# A nanobody against Schistosoma phosphoserine phosphatase

The target was phosphoserine phosphatase from Schistosoma.

Target sequence: MFADWSNIKCVCLDVDSTVCEDEGLDEIAGFLGVTDKVKKITEEAMNGELDITKALEARLSIMNLNLKKLTDFLDNHPVRLTPGVENLVNQFKENGVDVYLVSGGLYPLVNRVAKLLNIPEENVYANKLIFNNEGNTDC

Starting nanobody, numbered sequentially along the chain: QVQLAESGGGLVQPGGSLRLSCSASGGDFDYIEMGWYRQAPGKQRELVASITSKSSGRTNYADSVKGRFTISRDNVEKRVYLEMNNLKPEDTAVYYCNADDLTRDYWGQGTQVTVSS

All structures and binding outcomes here came from computational prediction, and none was measured experimentally.

## Round 1: D105T

D105T was predicted to reduce affinity relative to the starting design, the first reference. In the binder's CDR3, D105 had formed a salt bridge with target K115 and hydrogen bonds with N111 and E121, despite sharing the latter's charge. The threonine variant could not be placed reliably, suggesting that the aspartate helped anchor the loop.

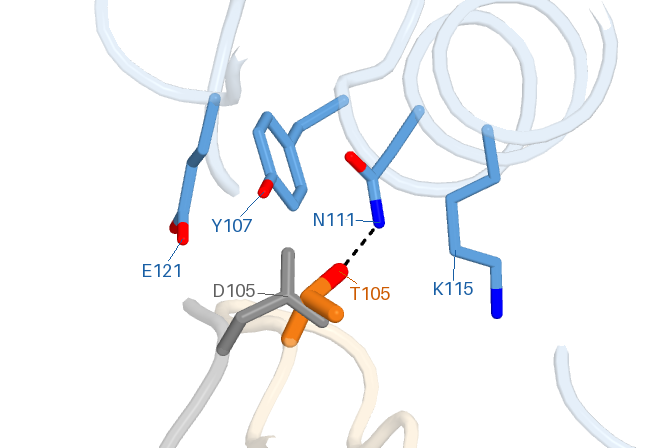
D105T beside target N111, K115 and E121, with the old side chain gray, the new one orange and target residues blue. Throughout, dashed lines are the polar contacts of just the one model drawn; the discussion ignores those that don't recur across predictions.

## Round 2: T103D

The predicted effect of T103D on binding was unfavorable. Binder T103, also in CDR3, had only grazed target Y107, K128 and L129, and aspartate left the binding geometry uncertain. Such sparse contacts did not explain the loss.

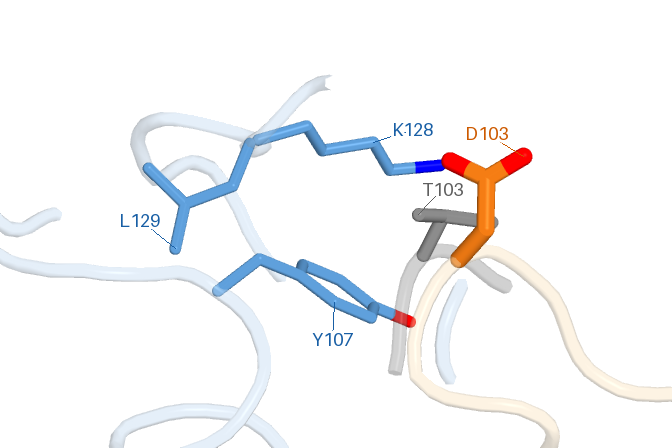
T103D near target Y107, K128 and L129.

## Round 3: T52N

Bearing T52N, the binder was expected to hold the target less strongly. T52, in its CDR2, had rested against target D75. Asparagine yielded no dependable arrangement of the complex, perhaps because it fitted this spot less well than the compact, branched threonine.

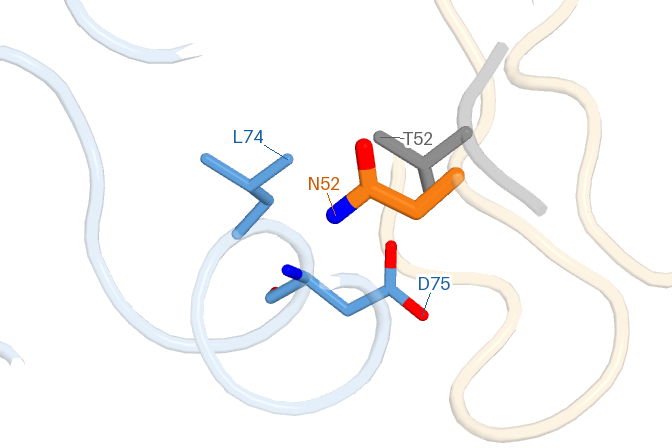
T52N near target L74 and D75.

## Round 4: L102F

All told, the L102F variant was predicted to bind far more strongly, and it became the reference. The CDR3 leucine had lain on a nonpolar patch formed by target L67, L70, L74 and P108. Phenylalanine kept these partners and added T71, probably covering the patch more fully. Binder R58 also gained hydrogen bonds with target L74 and D75 and a contact with P78.

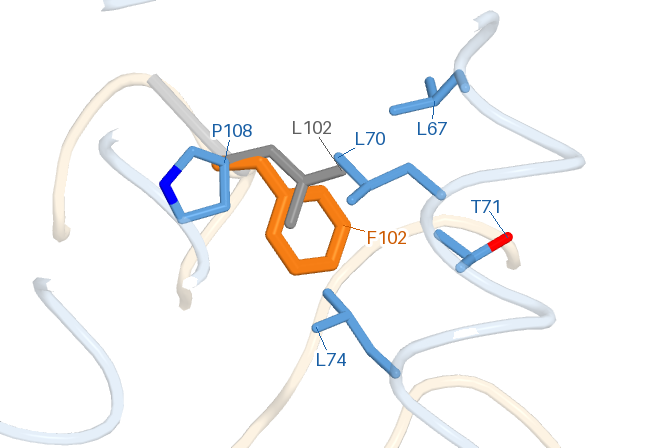
L102F among target L67, L70, T71, L74 and P108.

## Round 5: D100F

D100F was computed to enhance affinity and was carried forward. The swap traded a CDR3 salt bridge with target K115 for packing against Y107, P108 and N111. Binder N98 took up a hydrogen bond to target K115, and binder W107 one to target E121, although R58 of the binder lost its bond to L74. Burying a ring was apparently worth more here than the ion pair.

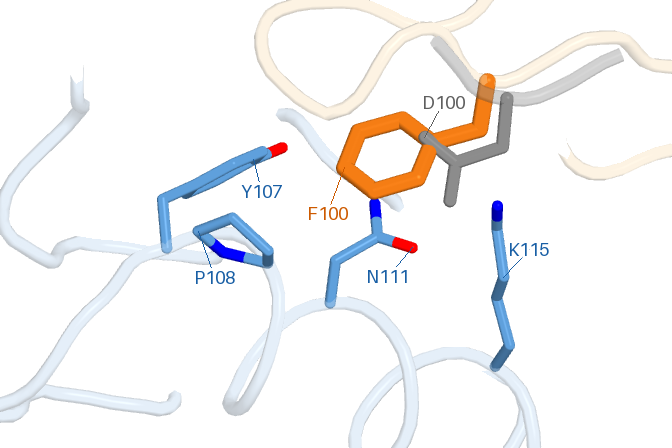
D100F with target Y107, P108, N111 and K115.

## Round 6: T52D

The modelled effect of T52D on binding was strongly unfavorable. In the reference, binder T52 both touched target D75 and hydrogen-bonded to it, whereas the variant found no convincing placement. Repulsion between carboxylates was a plausible factor, but neutral asparagine had also lost ground, so threonine's shape and hydroxyl probably mattered too.

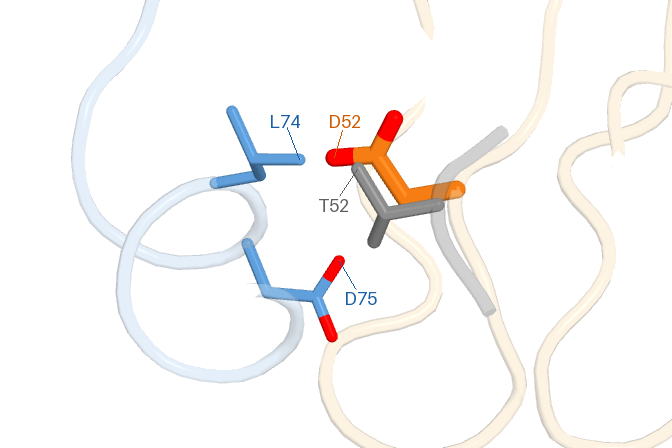
T52D beside target L74 and D75.

## Round 7: R58P

With R58P, the binder's predicted grip was essentially unchanged, and the reference stayed. R58, in CDR2, had hydrogen-bonded to target D75 and leaned on P78; proline merely packed against D75. A new salt bridge from binder K54 to D75, and a contact between binder N60 and target L116, may have compensated.

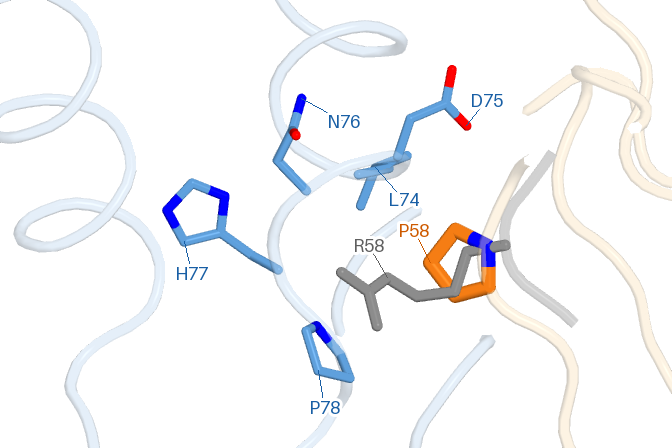
R58P along the target stretch from L74 to P78.

## Round 8: K54E

Overall, the K54E variant was expected to bind far more weakly. The CDR2 lysine had formed a salt bridge with target D72 and lain against T71 and D75. Glutamate made no lasting contact, as would be expected of an acid facing acids. Binder R58 also lost a backbone hydrogen bond to D75, and binder F102 its contact with T71.

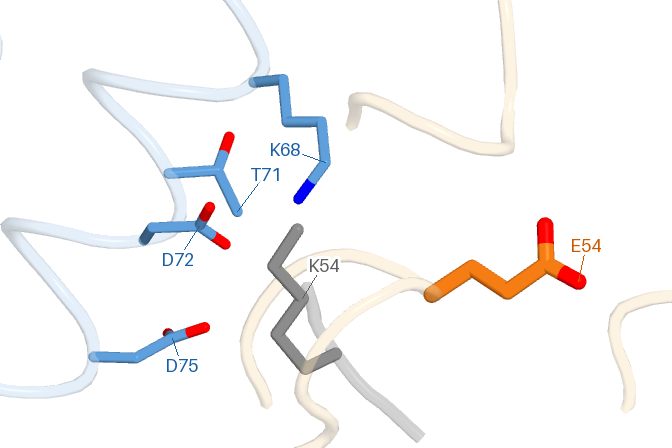
K54E near target K68, T71, D72 and D75.

## Round 9: R58G

R58G was affinity-neutral in the prediction and was not kept. Glycine preserved the binder's backbone hydrogen bond to target D75 while giving up the other contacts, and binder E33 gained a salt bridge with target R112. The arginine side chain thus appeared dispensable.

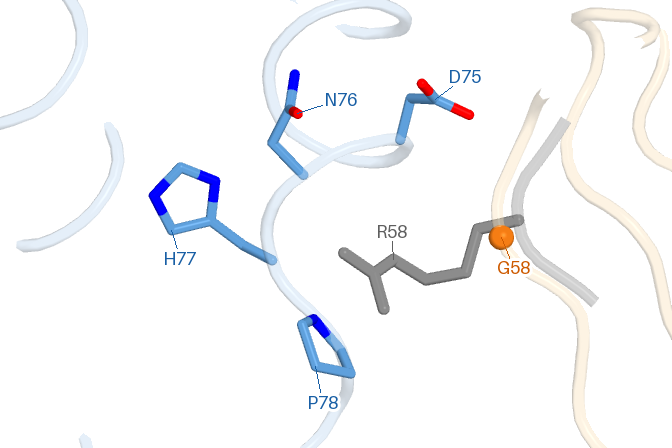
R58G beside target D75, N76, H77 and P78.

## Round 10: Y31W

The computed effect of Y31W on binding was markedly unfavorable. In the binder's CDR1, tyrosine and tryptophan both lay against target L67, K68 and T71, so the direct contacts did not explain the drop. The larger ring may have shifted the binder, since its R58 lost a backbone hydrogen bond to target D75 and its F102 no longer reached T71.

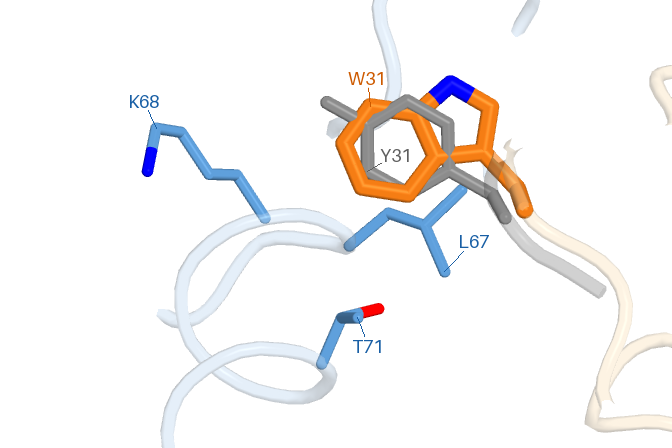
Y31W against target L67, K68 and T71.

## Round 11: F102M

Bearing F102M, the binder was predicted to hold the target more strongly, and this design became the reference. By this stage, binder F102 touched target L70, T71, L74 and P108 but no longer L67. Methionine reached the whole set. Its flexible, nonpolar chain may have followed the surface more closely than either a rigid ring or the shorter leucine.

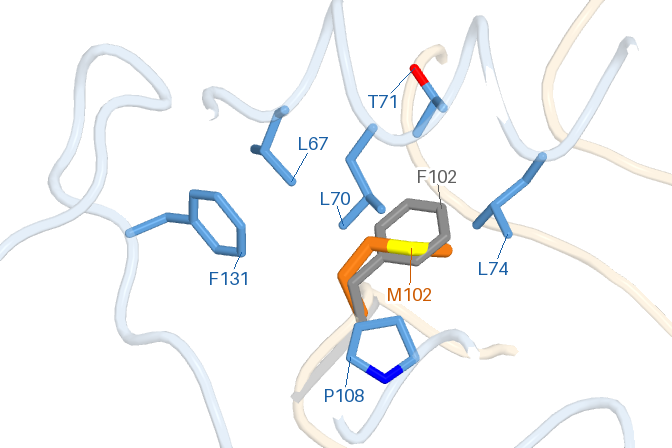
F102M with target L67, L70, T71, L74, P108 and F131.

## Round 12: R58I

On balance, the R58I variant was expected to bind no differently, and it was set aside. Binder R58 had hydrogen-bonded to target L74 and D75 while sitting near the like-charged R112. Isoleucine instead packed along D75, N76, H77 and P78. Binder S53 gained hydrogen bonds to D75, while binder K54 lost its packing against D72. The gains and losses seemed to cancel.

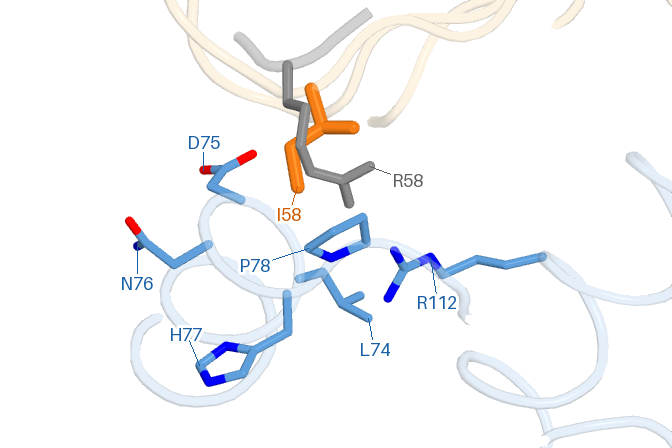
R58I near target L74 to P78 and R112.

## Round 13: K54E

Tried on the reference containing M102, K54E was predicted to reduce affinity. Binder K54 had again been paired with target D72. This time glutamate stayed against D75, but close to the negative charges of both aspartates. Attraction had evidently given way to repulsion.

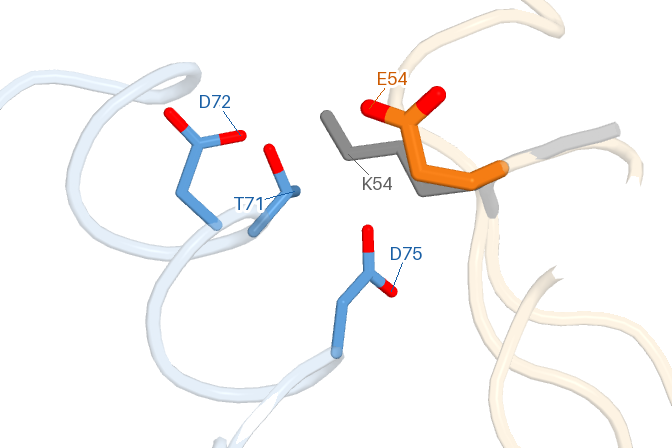
K54E beside target T71, D72 and D75.

## Round 14: S53R

The predicted effect of S53R on binding was severely unfavorable. Binder S53, in CDR2, had only brushed target T71, and the arginine variant had no well-defined position on the target. The contacts offered no clear cause, though the loop may have lacked room for so long a side chain, even with target acids nearby.

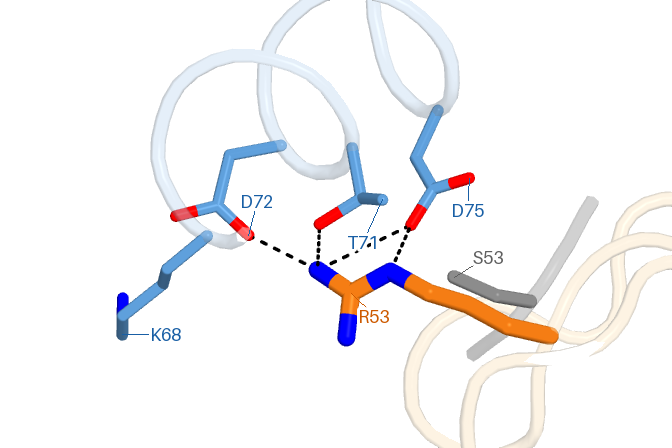
S53R near target K68, T71, D72 and D75.

## Round 15: T103V

Carrying T103V, the binder was modelled to bind with about the same strength, leaving the reference in place. Binder T103 had by now acquired a hydrogen bond to the backbone of target L129. Valine, similar in shape but lacking the hydroxyl, touched F131 instead, and binder Q44 met target K93. The hydrogen bond appeared replaceable.

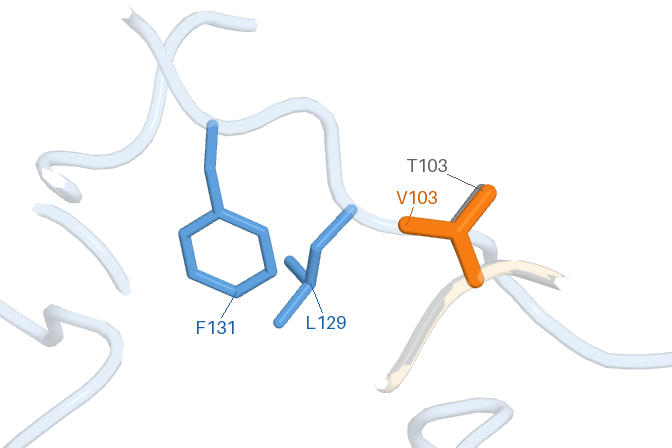
T103V beside target L129 and F131.

## Round 16: F100T

All told, the F100T variant was predicted to bind much more weakly. The binder's ring had covered target Y107, P108 and N111, whereas threonine only hydrogen-bonded to K115. CDR2 also rearranged, losing its salt bridge to target D72 and changing its partners for D75. As with the original aspartate, a polar link to K115 seemed a poor substitute for aromatic packing.

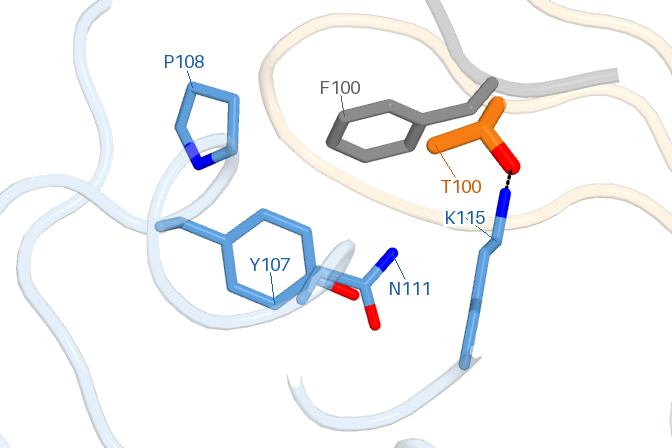
F100T with target Y107, P108, N111 and K115.

## Round 17: T103L

T103L was computed to be roughly affinity-neutral and was not adopted. Leucine exchanged the binder's hydrogen bond to target L129 for packing against K128. Together with the valine and aspartate results, this suggested a position that accepted modest uncharged side chains more readily than an acid.

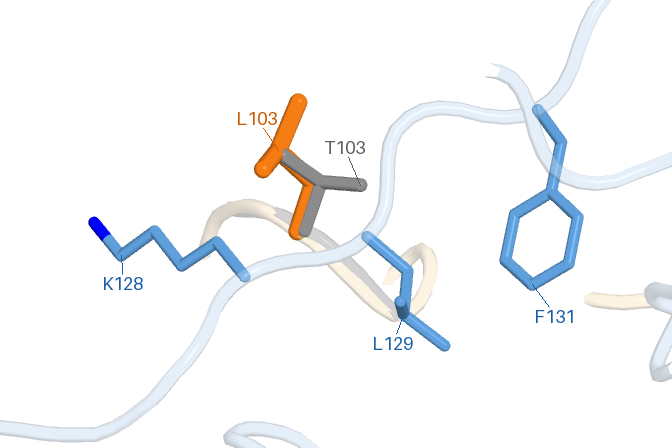
T103L near target K128, L129 and F131.

## Round 18: Y31W

On the reference containing M102, the expected effect of Y31W on binding was strongly unfavorable. Tryptophan again kept tyrosine's partners, target L67, K68 and T71. However, binder M102 lost target L70, binder R58 lost a backbone hydrogen bond to D75, and binder K54 lost its packing against D72 and neared the like-charged K68. The extra bulk probably disturbed the surrounding fit.

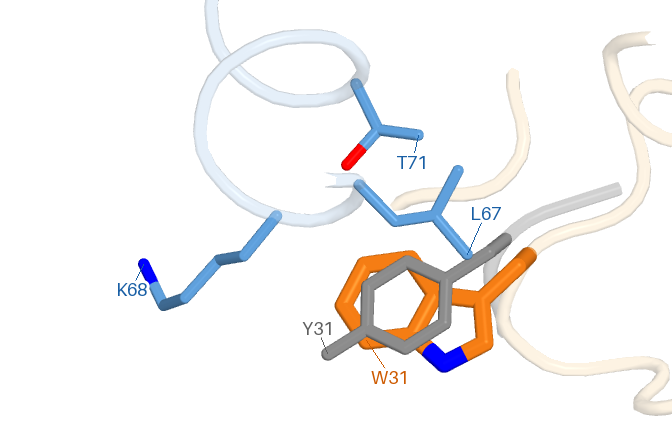
Y31W beside target L67, K68 and T71.

## The final design

The best design was that of round 11, which differed from the start by D100F+L102M. It was predicted to bind far more strongly than the starting nanobody, with moderate confidence in the modelled interface.

Final sequence: QVQLAESGGGLVQPGGSLRLSCSASGGDFDYIEMGWYRQAPGKQRELVASITSKSSGRTNYADSVKGRFTISRDNVEKRVYLEMNNLKPEDTAVYYCNAFDMTRDYWGQGTQVTVSS

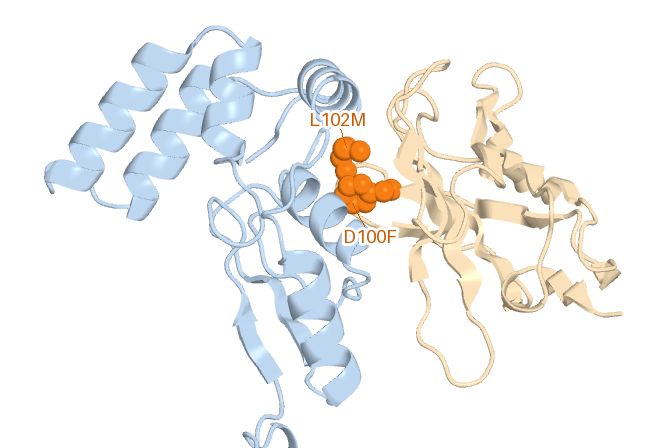
The final complex, with the target pale blue, the binder pale orange and the side chains changed from the start as orange spheres.

## What the predictions favored

The predictions favored nonpolar CDR3 side chains on the target's helices. Binder position 102 did best with methionine, ahead of phenylalanine and leucine, on target L67, L70, T71, L74 and P108. Position 100 preferred phenylalanine to small polar residues against target Y107, P108 and N111.

Around this core, they favored keeping binder D105 by target N111 and K115, T52 by target D75, K54 opposite target D72, Y31 on target L67, K68 and T71, and the small serine at 53. Binder positions 58 and 103 tolerated several replacements without gain. The changes to avoid were acids at 52, 54 or 103, asparagine at 52, threonine at 100 or 105, and the added bulk of tryptophan at 31 or arginine at 53.